The target is an SRPBCC family protein from Bacillaceae.

Target sequence: MIEIKNSVIIHSNKDQVFNYLCDFENFPYWNYSVSKVEKLNKTNNNGYELYGIYRNSSGPRYEEGFIKNLKRGERIVFTINGGWFPYEVEYNLSGKENKIELTNLARLYPNLIKYVPLLLAKNQLKRAVGQNLNVLKETLEQA

Starting binder sequence: SVHRKNGLAAQRYFTPDQLQRQIDNTDDLTPEERAVLETVLRYLRELPDDAELTEEERDFVEEFSELMRFFFPDQ

Modelled complex:
Amino acid sequence: MIEIKNSVIIHSNKDQVFNYLCDFENFPYWNYSVSKVEKLNKTNNNGYELYGIYRNSSGPRYEEGFIKNLKRGERIVFTINGGWFPYEVEYNLSGKENKIELTNLARLYPNLIKYVPLLLAKNQLKRAVGQNLNVLKETLEQA
Amino acid sequence: SVHRKNGLAAQRYFTPDQLQRQIDNTDDLTPEERAVLETVLRYLRELPDDAELTEEERDFVEEFSELMRFFFPDQ
């Protein structure tokens, strides 16, 4: 398991940040490689609604995921059956008024073959996620 | 024919020396993480010539090399 953590401060309303973030059809607007995220209108074996994730450049072209855990205004855990490896992203919101900290914690579960490239690329991946969070910050602060 | 392709496309496989360089260029490795990387490095260095690889060894090297080239394409 590999963990990648990033944080950003967003000067906006906490409910607005959470509502934008939990609408995963917004992902293409702030995630560089993602071209579309859509609800698939079906559920997995545990009753979670499935999402399709499409990429047009970097990364797997198609992945499926679901919201594993949601605490409104505070936390979202999105679990992905990744095309290369399973992973999950945990978003946490904290703070008050116009100073919201968003933390992105990615947990990657590669096999041994994929563990080595991912471990060596960890800082590259951390920087890419950090840049995506900066775009999210700018998008929400302009609202 | 396969051997010729590998020889002519010297960058088809991510080599043990290329892996060593990436390990050397990576900061903040724990002792446990370093041990895994060095185990894989030793495995790759001990592999036979391409023509003598088993199917499992070939699949490992090809998949490993593909992902390494994705993240480190300037090799």

All structures here are computed, and every effect on binding is a prediction drawn from them rather than a measurement.

## Variant 1

With L19M, E33K, F64Y and F71Y, the binder is much less likely to bind, by the model. In helix 4, Y64 loses the close fit of F64 against target V116 and P117, while Y71 gives up target L125 and a backbone hydrogen bond to target Q124. M19 and K33 change little. The added hydroxyls may suit this nonpolar surface poorly, though no replacement is isolated. The starting design remains the current lead.

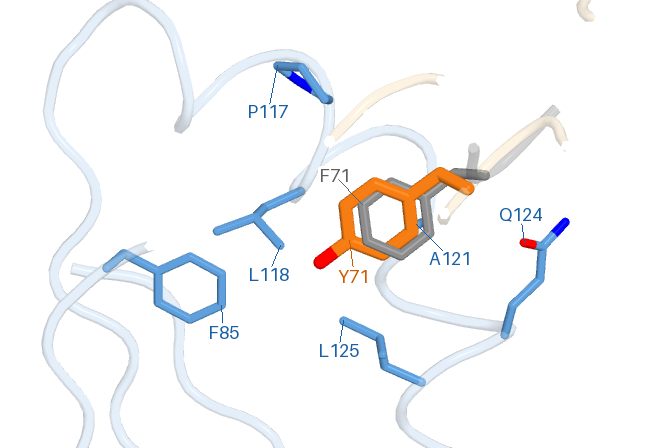
Binder F71Y near target P117, L118, A121, Q124 and L125, with the old side chain gray, the new one orange and target residues blue. These views use one predicted model apiece and draw its polar contacts as dashes; some don't hold up in repeat predictions, and the text doesn't count them.

## Variant 2

F70M and F71R together make binding much less likely, by the model. In the current lead, F70 rests against target S58 and W84, and F71 against target P117, L118, A121 and L125. The variant cannot be placed reliably, so its contacts are unknown. A charge amid that hydrophobic patch is a plausible cause.

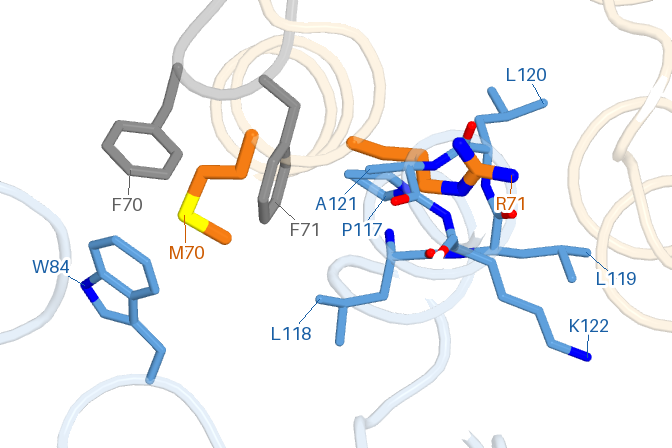
Binder F70M and F71R, laid onto the earlier design's pose, near target W84 and P117 through K122.

## Variant 3

The model rates L47I as less likely to bind. Neither side chain at this binder loop position keeps contact with the target, so the interface does not explain the decline.

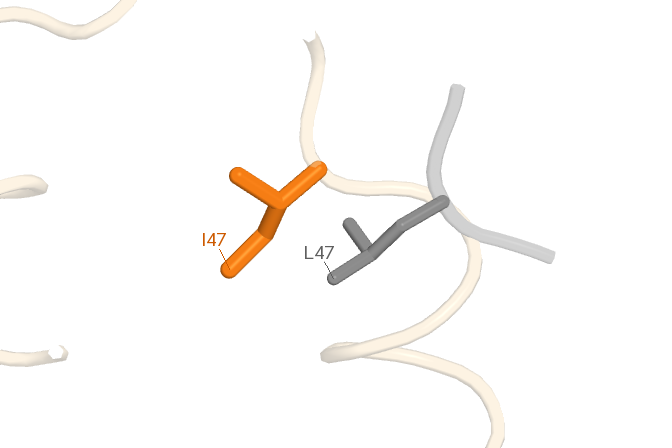
Binder L47I, with no target residue close enough to draw.

## Variant 4

A binder carrying L19F and F71L is predicted to be much less likely to bind. F19, in helix 2, sits more firmly against target V116 and L120, but L71 retains only target L125. Binder Q22, N25 and D28 gain hydrogen bonds, while binder V40 and F64 lose target V116 and binder M68 loses target L120. The added polar contacts apparently do not offset the lost hydrophobic ones.

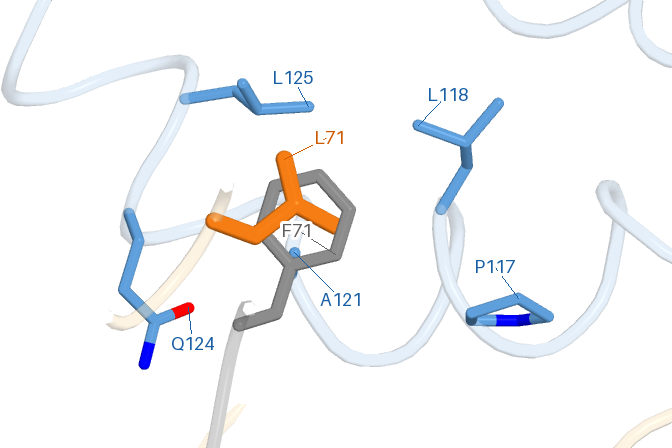
Binder F71L near target P117, L118, A121, Q124 and L125.

## Variant 5

E33L with F72I leaves the binder much less likely to bind, by the model. In the current lead, E33 in helix 3 lies against target L119, and F72, just past helix 4, covers target L120 and A121. No dependable binding arrangement emerges for the variant, so the effects of losing the charge and the ring cannot be separated.

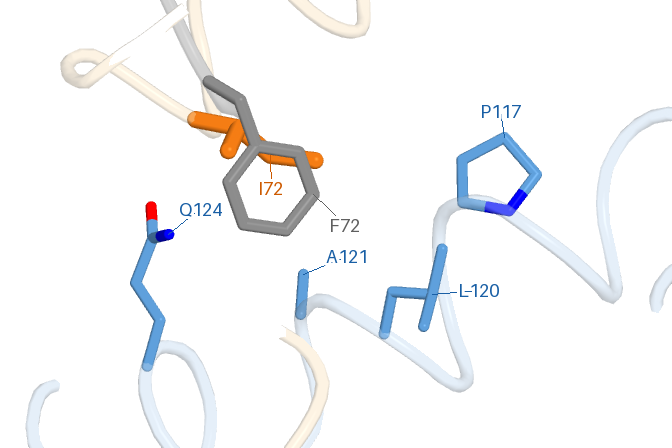
Binder F72I, laid onto the earlier design's pose, near target P117, L120, A121 and Q124.

## Variant 6

L67Q lowers the modeled likelihood of binding. L67, in helix 4, fits among target W84, K114 and P117. Glutamine keeps the latter two but loses W84, and binder F64 separates from target P117. A polar amide is probably a poorer partner than leucine for the tryptophan ring.

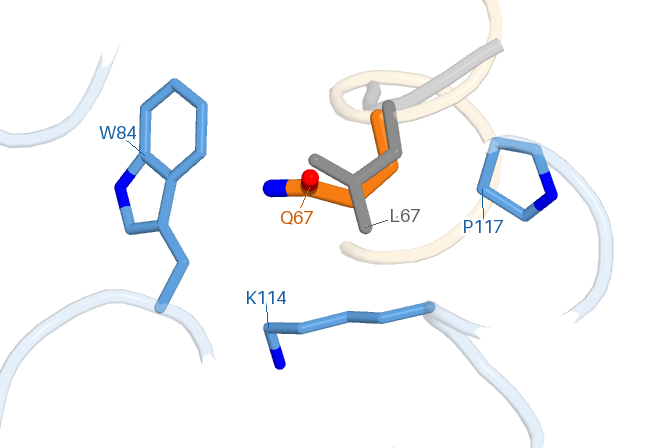
Binder L67Q near target W84, K114 and P117.

## Variant 7

With F71A alone, binding is much less likely, by the model. Alanine merely grazes target P117, A121 and Q124, and no longer reaches target L118 or L125. This single replacement suggests that the large ring at binder position 71 anchors the interface.

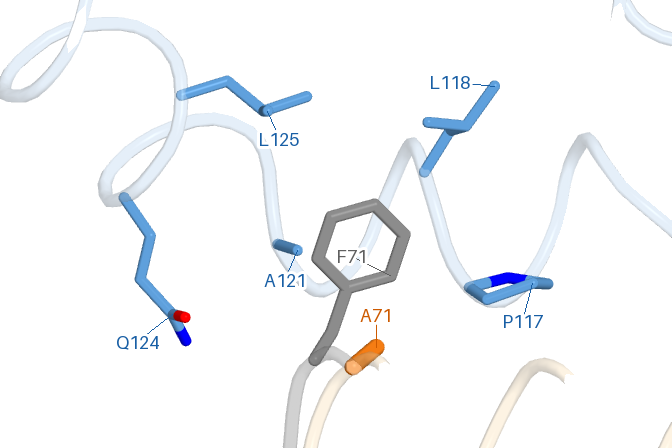
Binder F71A near target P117, L118, A121, Q124 and L125.

## Variant 8

The combination K5R, V36I, D59E and Q75F is less likely to bind, by the model. I36 meets target Y115 as valine did, the other replaced positions have no lasting contact, and binder F70 gains target G59. These contacts do not account for the result, and the starting design is still the current lead.

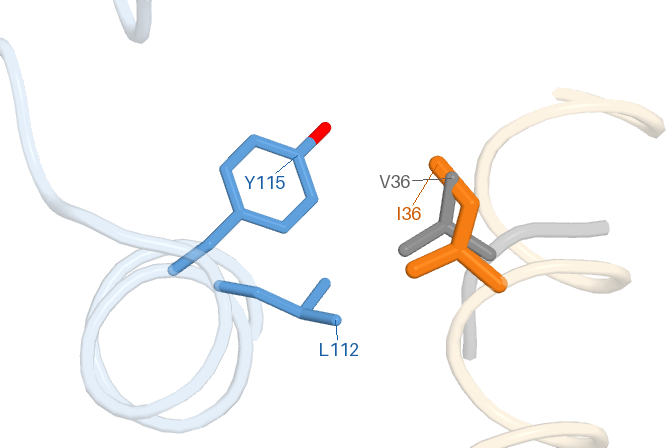
Binder V36I near target L112 and Y115.

## Variant 9

H3L and E63Q yield a binder that is more likely to bind, by the model. Position 3, in helix 1, has no persistent contact in either form. In helix 4, Q63 trades the salt bridge to target K114 for a hydrogen bond and loses target I113. Nearby, binder E66 gains contact and a hydrogen bond with target W84, and binder F70 reaches target G59. These additions may help, but neither replacement can be credited alone. The variant becomes the current lead.

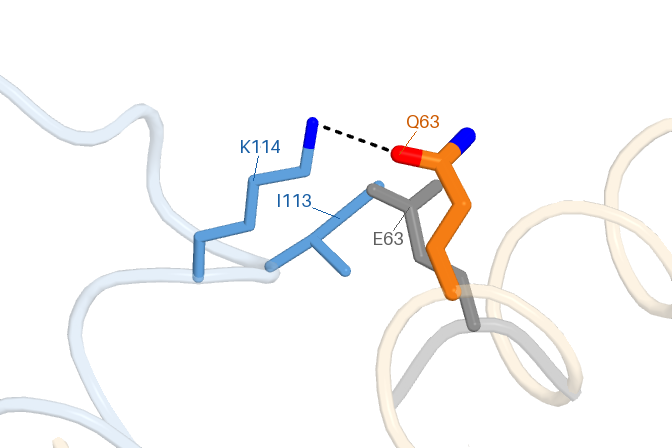
Binder E63Q near target I113 and K114.

## Variant 10

Adding L44A makes the binder more likely to bind, by the model. This helix 3 position does not engage the target, yet contacts shift elsewhere. Binder V2, N6 and L19 gain target L112, V116 and L120, respectively, while binder T26, L29 and L37 loosen from target L120, L119 and V116. The smaller side chain may let the helices settle differently, bringing helix 1 to the target. L44A is carried forward in the current lead.

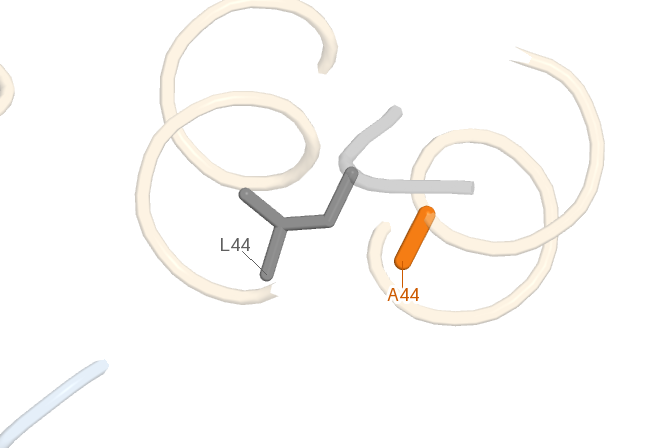
Binder L44A, with the old binder laid onto the new pose and no target residue close enough to draw.

## Variant 11

Q22D with N25S is much less likely to bind, according to the model. In helix 2, D22 loses the hydrogen bond from Q22 to the backbone of target L120, while S25 preserves a backbone hydrogen bond to target N123. Binder L67 loses target L118, and binder F14 gains target L120. A negative charge near the hydrophobic target helix may be unfavorable, although the contacts do not establish a cause.

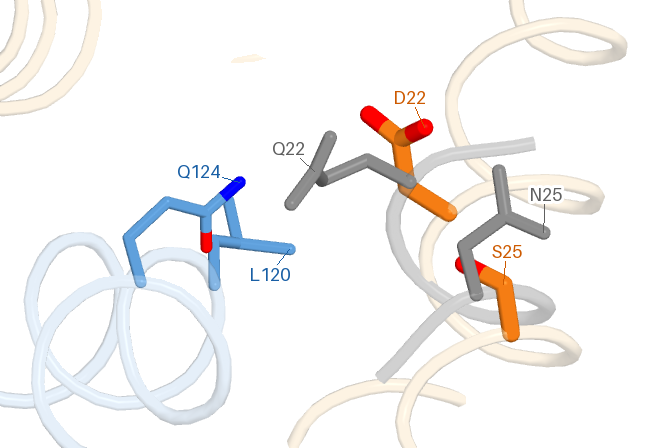
Binder Q22D and N25S near target L120 and Q124.

## Variant 12

L19F on its own is about as likely to bind as the current lead, by the model. Both side chains lie against target L120. Binder F14 also reaches that leucine, and binder E66 hydrogen-bonds to target W84, without evident benefit. This tolerance points to F71L as the likelier problem in variant 4, although the background differs. L19 is retained.

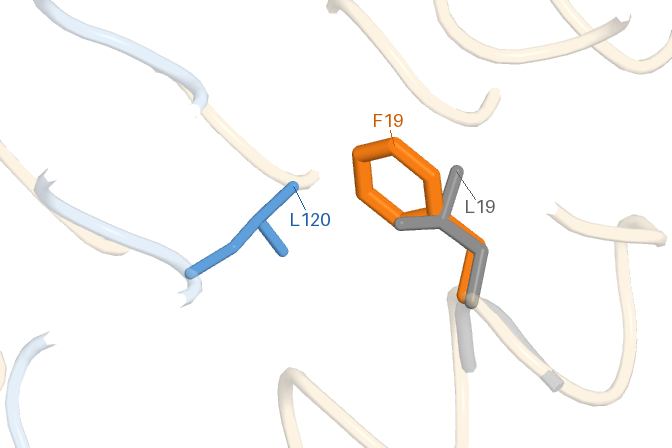
Binder L19F beside target L120.

## Variant 13

The pair E66R and F71I makes predicted binding less likely. R66 only brushes target W84. I71 keeps target L118 and A121 and makes a backbone hydrogen bond to target Q124, but misses target L125. Binder F64 also loses target V116, and binder M68 and F72 lose target L120. The smaller anchor may seat helix 4 less well, though R66 could contribute.

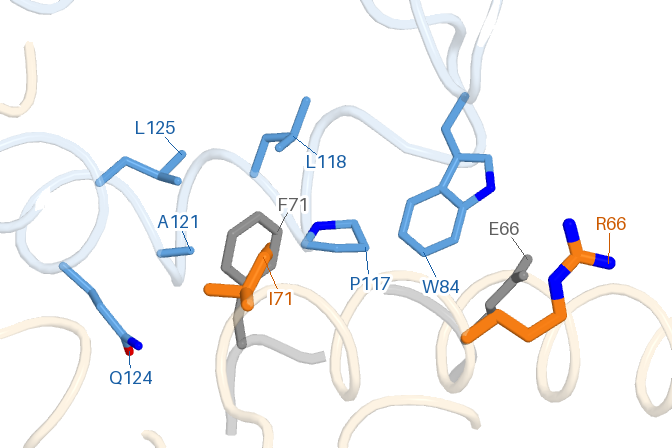
Binder E66R and F71I near target W84, P117, L118, A121, Q124 and L125.

## Variant 14

With V2I, N6S, Q11R and T26L, the binder is more likely to bind, by the model. I2 and S6 maintain contact with target L112 and V116, and R11 has no stable partner on the target. In the loop after helix 2, T26 only skimmed the target, whereas L26 nestles against target L120 and N123. Binder E66 also hydrogen-bonds to target W84. The added nonpolar bulk at position 26 is a plausible contributor, but is not isolated. All four replacements enter the current lead.

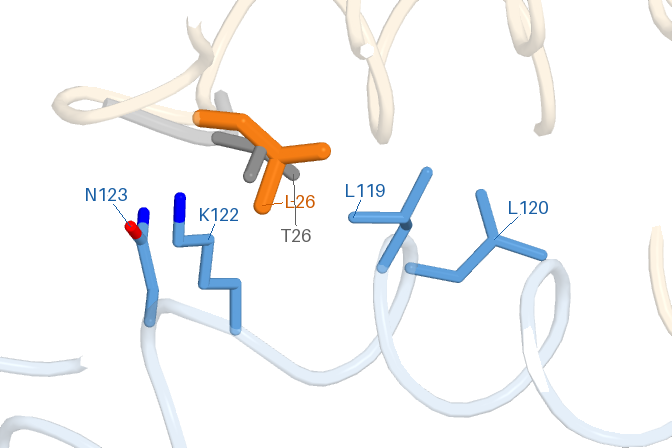
Binder T26L near target L119, L120, K122 and N123.

## Variant 15

L37F, F60H, Q63E and F64H together are less likely to bind, by the model. F37 keeps target L119 and L120, H60 keeps target I113, and E63 adds a salt bridge to target K114. H64, however, loses target V116. Binder Q22 also loses its hydrogen bond to target L120, and binder D28 its salt bridge to target K126. Polar histidines may cover this hydrophobic stretch less well than phenylalanines.

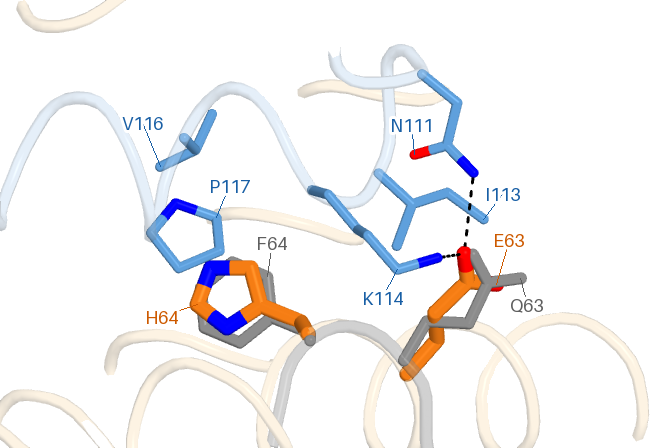
Binder Q63E and F64H near target N111, I113, K114, V116 and P117.

## Variant 16

By the model, F71V is less likely to bind. Valine holds only target A121, giving up target L118, L125 and the backbone hydrogen bond to target Q124. Binder E66 loses its hydrogen bond to target W84 as well. Hydrophobicity without the reach of phenylalanine appears insufficient here.

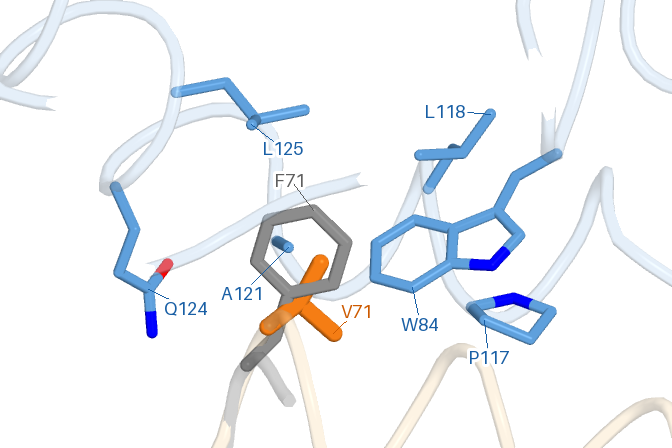
Binder F71V near target W84, P117, L118, A121, Q124 and L125.

## Variant 17

Q22I with E57D leaves the modeled likelihood of binding about the same. I22 cannot donate the side-chain hydrogen bond to target L120 and only grazes it, while loop position 57 stays out of the interface. That bond therefore seems dispensable, and its loss alone is unlikely to explain variant 11. Neither replacement is kept.

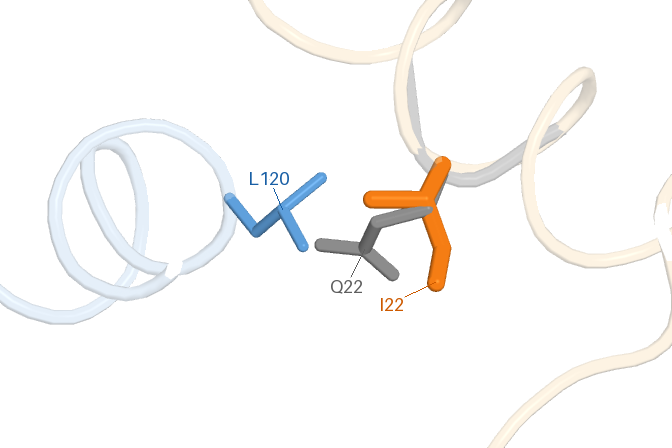
Binder Q22I beside target L120.

## Variant 18

Q63E is about as likely to bind as the current lead, by the model. Glutamate keeps the hydrogen bond to target N111 and the contacts with target I113 and K114, and adds a salt bridge to the lysine. The charge brings no apparent advantage, which suggests that the other replacements drive the decline in variant 15 and cautions against crediting E63Q in variant 9. Q63 is retained.

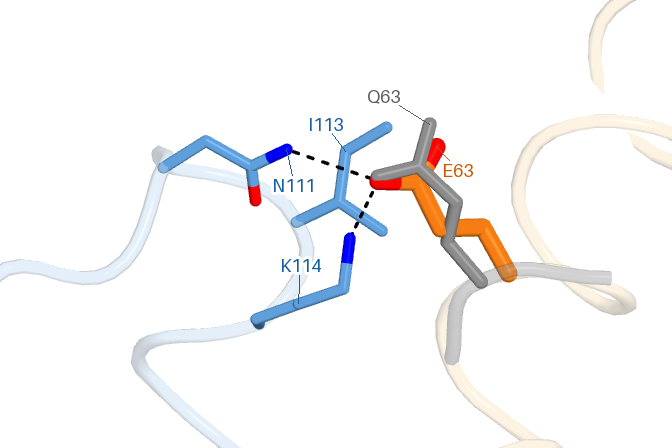
Binder Q63E near target N111, I113 and K114.

## The resulting design

The best design is variant 14, carrying V2I, H3L, N6S, Q11R, T26L, L44A and E63Q. By the model, it is much more likely to bind than the starting design, and its interface is predicted with confidence.

Final binder sequence: SILRKSGLAARRYFTPDQLQRQIDNLDDLTPEERAVLETVLRYARELPDDAELTEEERDFVEQFSELMRFFFPDQ

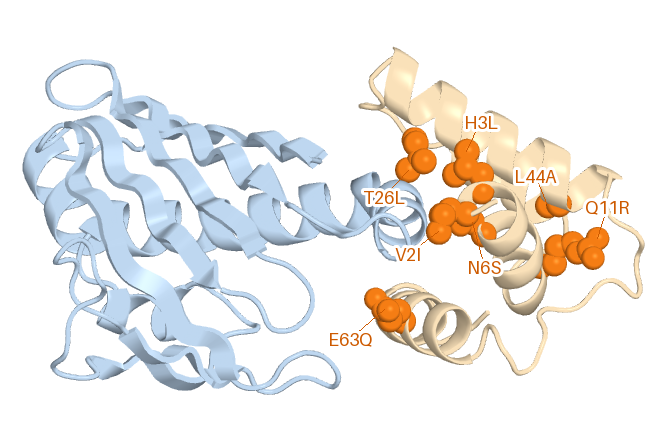
The final complex, with the target pale blue, the binder pale orange and side chains that differ from the start as orange spheres.

The predictions favor broad nonpolar coverage of the target helix from K114 to L125, together with target W84. Binder helix 4 supplies much of it. Position 71 needs phenylalanine against target L118, A121 and L125, since every variant replacing it fares worse, and binder L67 is preferred to glutamine beside target W84. Binder F60, F64, M68, F70 and F72 extend this surface, while L19, L26, V36, L37 and V40 cover target Y115, V116, L119 and L120, although their individual contributions are less certain.

Polar contacts line the edges, including binder E66 with target W84, E33 with target K122, and D28 with target K126. Binder position 63 accepts glutamine or glutamate, position 19 leucine or phenylalanine, and position 22 apparently glutamine or isoleucine. Away from the interface, the model prefers alanine to leucine at binder position 44 and leucine to isoleucine at 47. The predictions argue against shrinking F71, making the hydrophobic face of helix 4 more polar, combining Q22D with N25S or E33L with F72I, and trading nonpolar coverage for extra hydrogen bonds or salt bridges.